Interviewer: A tryptophan sits beside another on a helix of the transcriptional regulator MraZ, at the site where our 65-residue minibinder is modelled.

The target is: MFQGASSLSLDAKGRLSVPTRHRDVLVATAAGLLTITRHPHGCLMLFPRPEWEKFRERIAELPMSAQWWKRIFLGNAMDVEIDATGRVLISPELRQAAGIAKDTMLLGMGRHFELWDKASYEAQEAQAMQGAMPDVFKDFSF

The starting binder is: SYADMSPEDQAGTDEFAALLARFFEENRERVNREVIGDGMSPAEFLMANLLFDPSWELFRRFMRQ

Here is the predicted structure of the unmutated complex.
């Protein structure tokens, strides 16, 4: 289970230092293997490889009418590994696609992560705090 | 973005959005008030279904009718 926000800066090569609390779990449960792809809201998603495989299977089951969604998720997917210094490379292509310059916000989202350009994240968070709560935050009844 | 899509991709995206809207309308009582008209975009709904197993299994069965 991954949770919490971390403010992180990429190094000159575009590598993200994975916070130790997450790194330990990723090594133990996924051998340090991740897959990164685009999110339709403009951030990146980072999946532990086993969680990526589940997500990919669901994408493959979508109908032909969802072809654009399949391109977004599969066409941008890049396999990466946490290196010996605890870093993972965010490719130039993925950084450009997500508008990531240097400063980022890494969010634990339960079984995966979101990685945002920090300024973009702060702008979106400020807008949400000023506006009406999205319906997705309403309680579900079973 | 939708505006940057080819006409074929726009048409497919519209068809898929219609499928999602039908799913919401037909399954509203089963999965609470999750209708597109309540502010959840088709993209947000798709992401919730792709990420959460219970929602996915219901949607998967709907697609296979």
């Amino acid at each position: 289970m991954f949770q919490g926000a971390s403010s992180l800066s990429l190094d000159a090569k575009g590598r993200l230092s994975v916070p130790t609390r997450h790194r330990d779990v990723l090594v133990a449960t996924a051998a340090g293997l991740l897959t990164i792809t685009r999110h339709p809201h403009g951030c990146l998603m980072l999946f532990p490889r086993p969680e990526w495989e589940k997500f990919r299977e669901r994408i493959a089951e979508l109908p032909m009418s969802a072809q654009w969604w399949k391109r977004i998720f599969l066409g941008n997917a890049m396999d990466v590994e946490i290196d010996a210094t605890g870093r993972v490379l965010i490719s130039p292509e993925l950084r450009q696609a997500a508008g990531i310059a240097k400063d980022t916000m890494l969010l634990g989202m339960g079984r995966h992560f979101e990685l945002w350009d920090k300024a973009s994240y702060e702008a979106q968070e400020a807008q949400a705090m000023q506006g009406a709560m999205p319906d997705v935050f309403k309680d579900f009844s079973f | 973005s939708y505006a940057d899509m080819s006409p074929e991709d726009q048409a497919g995206t519209d068809e898929f959005a219609a499928l999602l809207a039908r799913f919401f309308e037909e399954n509203r009582e089963r999965v609470n008030r999750e209708v597109i008209g309540d502010g959840m975009s088709p993209a947000e709904f798709l992401m919730a279904n792709l990420l959460f197993d219970p929602s996915w299994e219901l949607f998967r069965r709907f697609m296979r009718q």

How do they meet?

Designer: Every structure and binding effect here is computed, not measured. That tryptophan, the target's W69, meets the binder's first two helices. The second helix also covers a hydrophobic patch around target F55, and the third pairs charges with target R58 and E61. This design is our baseline until a candidate improves on it.

Interviewer: The first candidate changes the binder's G to A at position 12, N to Q at position 32 and L to M at position 51. What happens?

Designer: G12 grazes target S65, N32 has no regular partner, and L51 rests against target F47, F55 and H112. The candidate is predicted to bind far worse, with no reliable placement. Methionine may fit that aromatic patch poorly, but its effect isn't isolated.

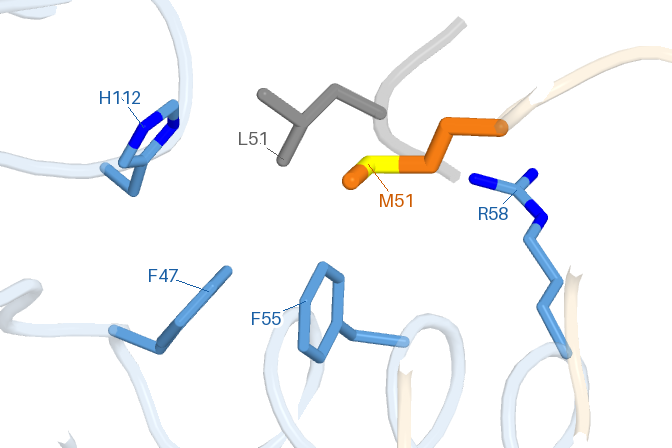
L to M at position 51, overlaid on the baseline pose, with the old side chain gray, the new orange, and target F47, F55, R58 and H112 blue. Dashes in these pictures mark polar contacts in a single prediction; only those that persist from model to model count as bonds in the text.

Interviewer: And A to E at position 3?

Designer: A3, in the opening loop, makes no lasting contact. Predicted affinity decreases sharply. The pose becomes uncertain, and the contacts don't explain why.

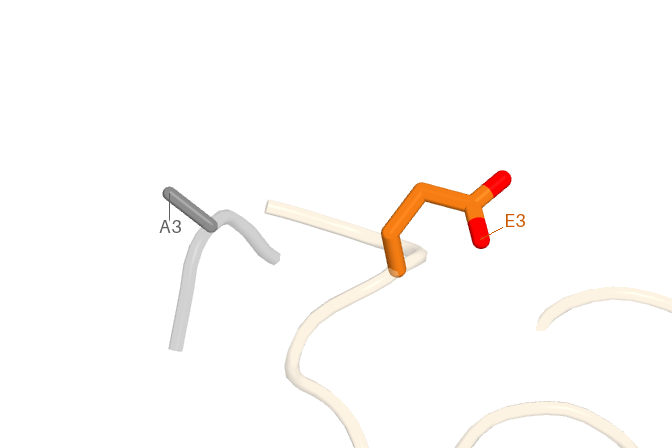
A to E at position 3, overlaid on the baseline pose.

Interviewer: What about that mutation with A to P at position 43 and S to V at position 55?

Designer: Only A43, in the second helix, touches the target, at W69. Together they are predicted to boost binding, and all three enter the baseline. The binder shifts, with none of the new residues in steady contact. Proline might stiffen the start of its helix, though the credit can't be assigned.

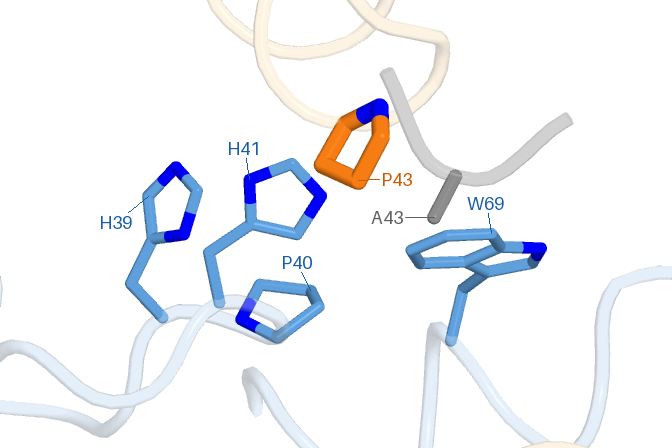
A to P at position 43, with target H39, P40, H41 and W69.

Interviewer: How does F to L at position 16 fare?

Designer: F16, on the first helix, lies against target L62, P63, S65, A66 and W69. The mutation is predicted to diminish binding and is set aside. Leucine keeps only target A66 and W69, while a shift brings binder L19 onto target P63. In this background, that may not make up for the ring's broader coverage.

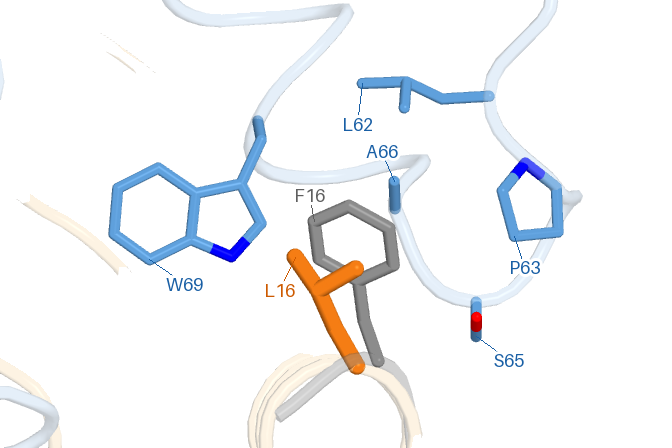
F to L at position 16, with target L62, P63, S65, A66 and W69.

Interviewer: Take D to N at position 9, E to Y at position 44 and L to A at position 51.

Designer: D9 touches target W68 and forms a salt bridge with target R71. E44 is currently free, and L51 meets target F55. This set is predicted to destabilize the complex greatly, leaving no trustworthy pose. Losing either the charge or the hydrophobic bulk could be responsible.

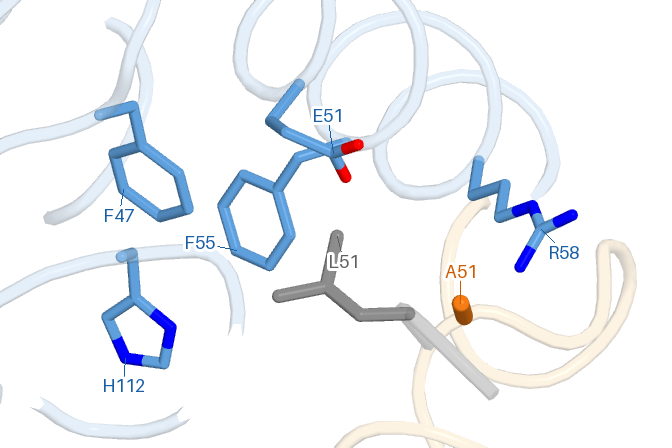
L to A at position 51, overlaid on the baseline pose, with target F47, E51, F55, R58 and H112.

Interviewer: And E to V at position 15, S to N at position 41 and D to W at position 53?

Designer: E15 contacts target S65, S41 brushes target H41, V136 and F137, and D53 pairs with target K54 and R58. Predicted affinity decreases steeply, and the placement is unreliable. Tryptophan cannot replace those salt bridges, which is one possible cause.

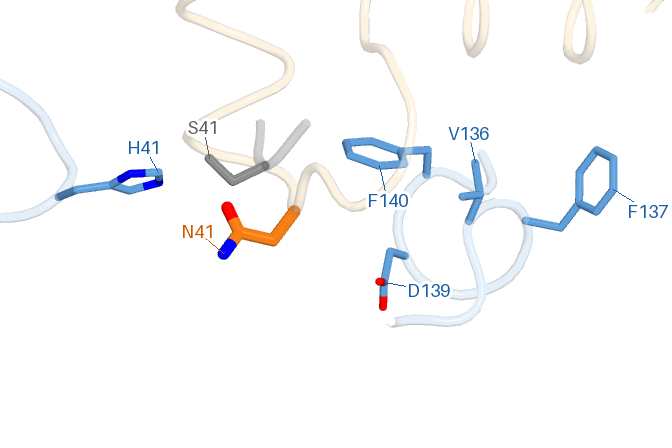
S to N at position 41, with target H41, V136, F137, D139 and F140.

Interviewer: What does E to Q at position 34 do?

Designer: E34, in the first helix, has no stable partner. The candidate is predicted to bind worse. Q34 skims target M109 and E114, and the binder moves, putting D38 on target W116 and M40 on target H39 and H41. Binder M5 and E15 leave target W68 and S65, and D9 loses its bridge to target R71. Those losses probably outweigh the gains.

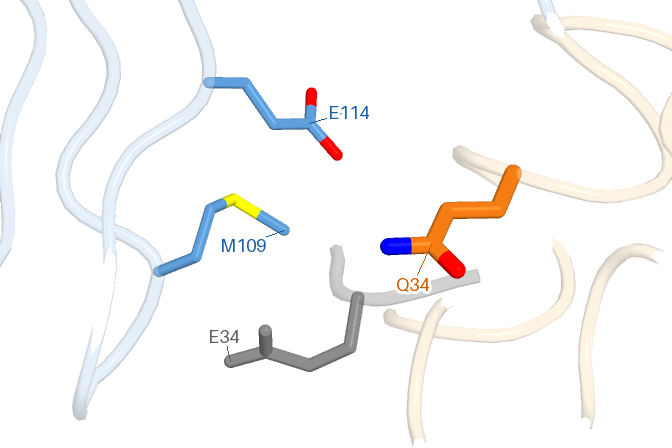
E to Q at position 34, with the old binder overlaid on the new pose beside target M109 and E114.

Interviewer: And D to W at position 38?

Designer: This loop residue makes no consistent contact in the baseline. Predicted affinity is about unchanged, so D38 stays. Tryptophan finds no partner either, so its bulk presumably adds nothing.

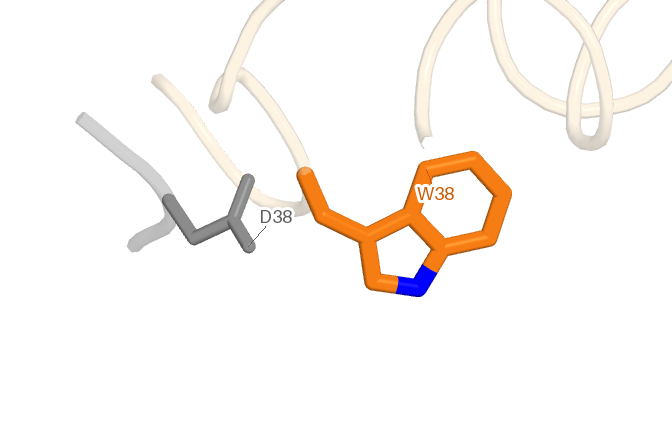
D to W at position 38, with the old binder overlaid on the new pose.

Interviewer: What about F to N at position 52?

Designer: F52, in the loop before the third helix, only grazes target R58. The mutation is predicted to stabilize the complex and joins the baseline. N52 touches that arginine just as lightly, but the pose adjusts: binder S1 gains a backbone hydrogen bond with target F142, and binder M47 reaches target H39. Asparagine may suit the turn better than a large hydrophobic ring.

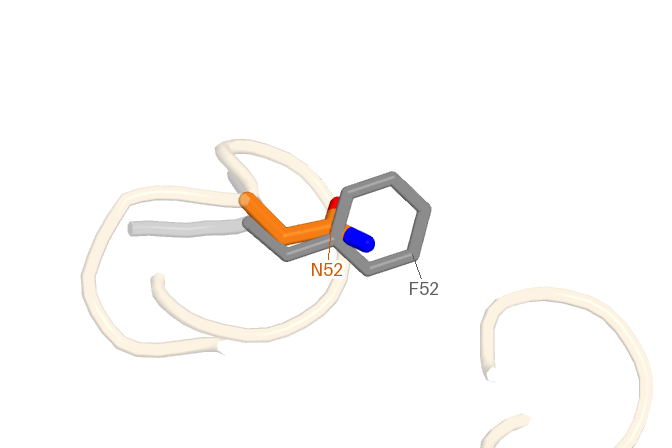
F to N at position 52.

Interviewer: Next is F to L at position 16, with I to G at position 36 and S to T at position 41.

Designer: F16 covers target P63, S65, A66 and W69. In the loop, I36 is free and S41 brushes target V136. Predicted affinity increases, making this the baseline. L16 keeps target A66 and W69, while G36 and T41 lack steady contacts. Binder T13 now lies against target W69 and hydrogen-bonds to it, L51 trades target K54 for H112, and S1 loses its backbone bond. Since leucine alone was unfavorable earlier, its effect may depend on the surrounding sequence, or the loop mutations may outweigh its cost.

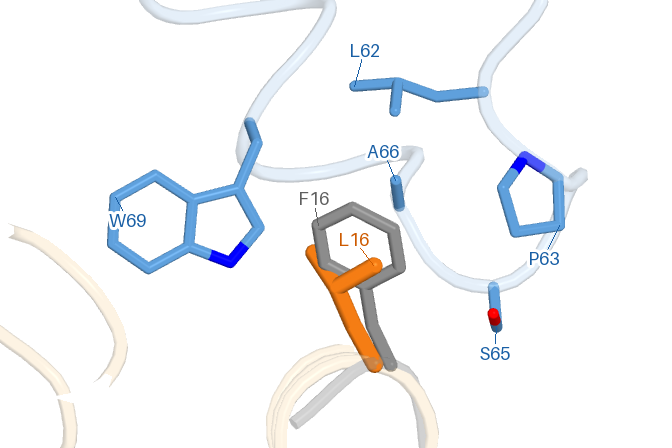
F to L at position 16, with target L62, P63, S65, A66 and W69.

Interviewer: How about L to P at position 16, L to F at position 46 and W to Q at position 56?

Designer: L16 meets target A66 and W69, L46 meets target L62 and W69, and W56 spans target R58, E61 and L62. The candidate is predicted to bind much worse and has no dependable pose. Proline could break the first helix, phenylalanine could crowd the interface, and glutamine gives up a broad ring.

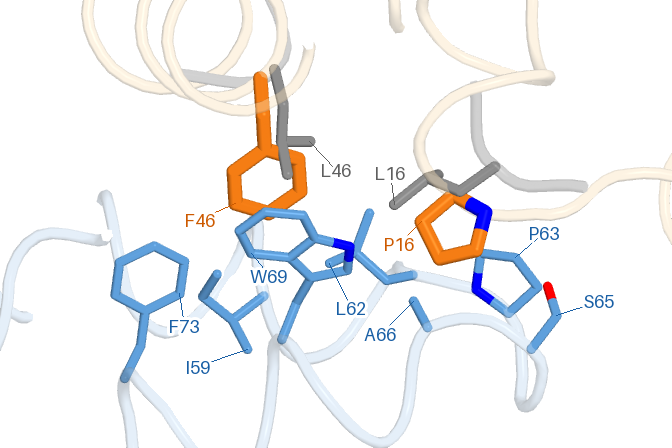
L to P at position 16 and L to F at position 46, with target I59, L62, P63, S65, A66, W69 and F73.

Interviewer: And M to K at position 5, G to Y at position 12 and T to L at position 41?

Designer: M5 leans on target W68, G12 skims target S65, and T41 is unengaged. These are predicted to diminish binding severely, leaving the placement unresolved. Tyrosine may not fit where glycine sat, although any of the three could contribute.

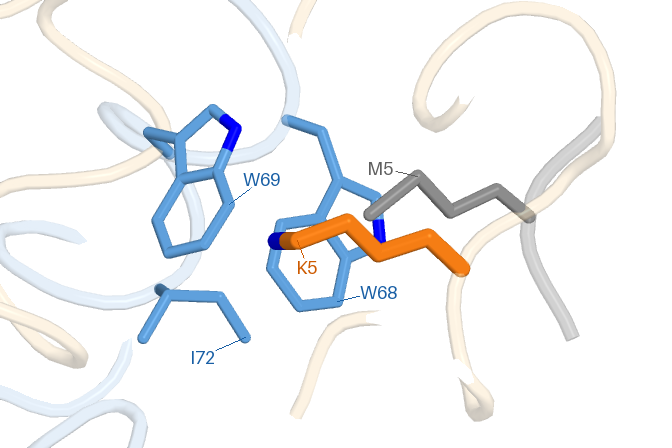
M to K at position 5, overlaid on the baseline pose, with target W68, W69 and I72.

Interviewer: What of N to A at position 49?

Designer: N49, in the second helix, doesn't engage the target. Predicted binding holds about level, and the baseline keeps N49. Alanine makes no steady contact either, which likely explains the tolerance.

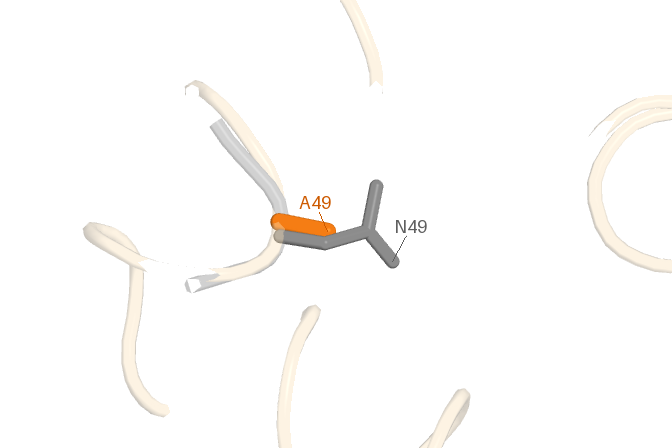
N to A at position 49.

Interviewer: Take T to M at position 13, E to S at position 44 and W to E at position 56.

Designer: T13 hydrogen-bonds to target W69, E44 now touches target H41, and W56 covers target R58, E61 and L62. A large decrease in affinity is predicted, with no clear pose. Methionine lacks threonine's hydroxyl, and glutamate might repel target E61, but neither effect is isolated.

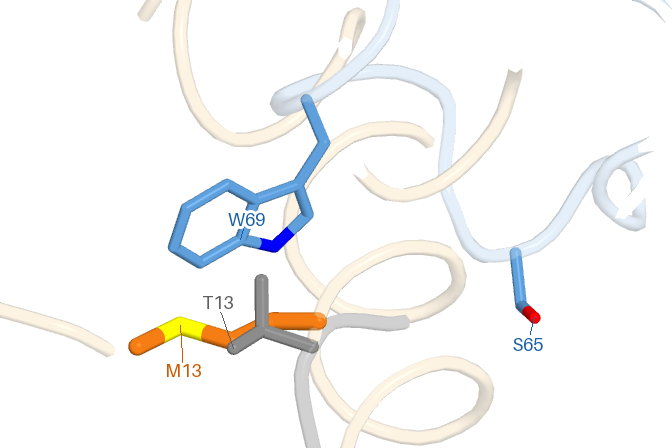
T to M at position 13, overlaid on the baseline pose, with target S65 and W69.

Interviewer: And E to H at position 34, P to A at position 43 and R to Q at position 64?

Designer: Only P43 has a regular partner, having settled against target W69. The combination is predicted to destabilize the complex strongly, and no convincing placement emerges. That fits a useful role for proline without proving it.

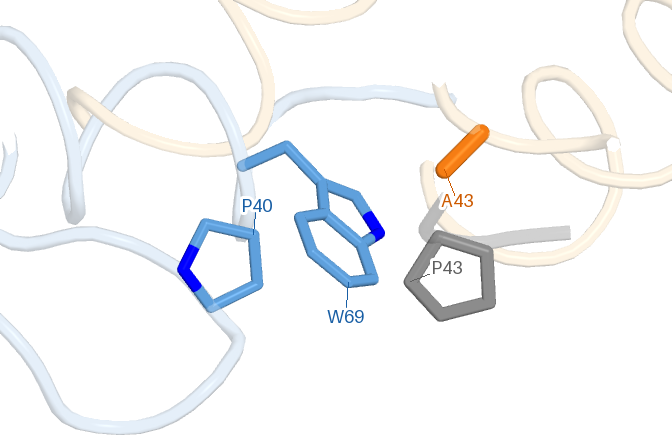
P to A at position 43, overlaid on the baseline pose, with target P40 and W69.

Interviewer: What does T to K at position 41 do?

Designer: T41 sits in a loop without lasting target contact. This candidate is predicted to bind far worse. Lysine finds no partner, but the binder shifts: P43 leaves target W69, L46 leaves target L62, and R60 loses its salt bridge to target E61. The cost seems indirect, perhaps through the loop's shape.

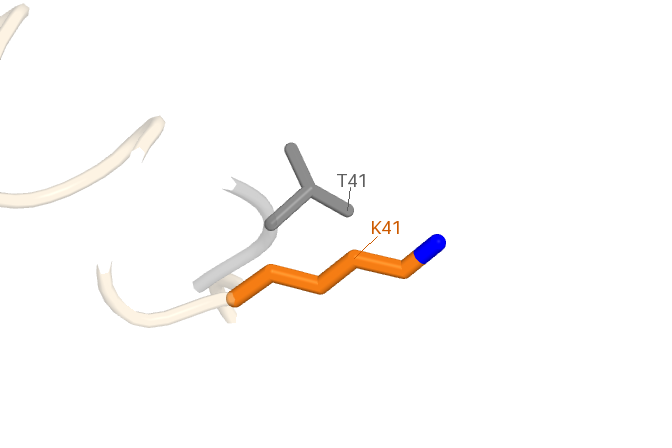
T to K at position 41, with the old binder overlaid on the new pose.

Interviewer: And D to G at position 9?

Designer: D9, in the first helix, rests on target W68 and pairs with target R71. Predicted affinity decreases greatly. Glycine loses the bridge and hardly reaches that tryptophan. Binder M5 gains target W69, while binder L16 and L46 lose it. The aspartate probably anchors this end, and glycine may also loosen the helix.

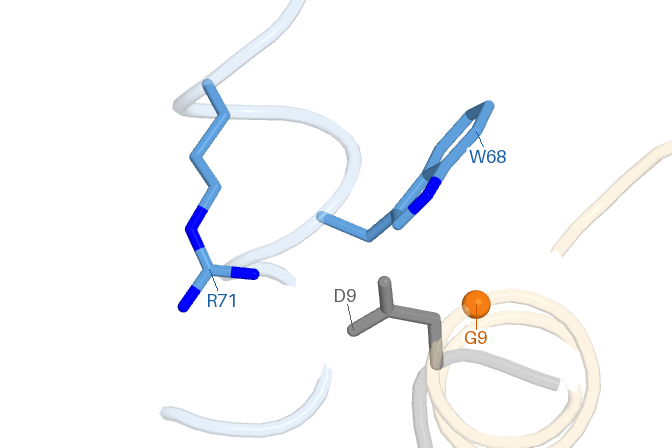
D to G at position 9, with target W68 and R71.

Interviewer: Which design comes out best?

Designer: The current baseline, which is predicted to bind far better than the start. It carries E3, L16, G36, T41, P43, N52 and V55.

Its sequence is: SYEDMSPEDQAGTDELAALLARFFEENRERVNREVGGDGMTPPEFLMANLLNDPVWELFRRFMRQ

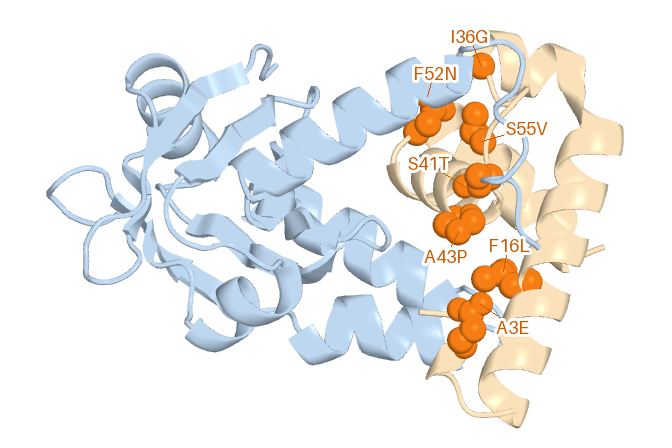
The final complex, with the target pale blue, the binder pale orange and the mutated side chains as orange spheres.

Interviewer: So what does MraZ want from a binder?

Designer: The predictions favor a hydrophobic second helix, with M47, L50 and L51 around target F55, and P43 and L46 against target W69. The first helix meets that tryptophan with a hydroxyl at position 13 and a nonpolar side chain at 16, while M5 covers target W68. On the third helix, the broad ring of W56 lies across target R58, E61 and L62.

Around this core, they favor complementary charges: D9 for target R71, D53 for target K54, R58 and R111, and R60 for target E61. Of those three, only D9 is tested alone. They disfavor removing that aspartate or placing lysine at position 41 and, less certainly, shrinking L51, replacing W56 or putting proline inside the first helix. Loop positions deserve care too, since a residue that makes little contact can still reposition the whole modelled interface.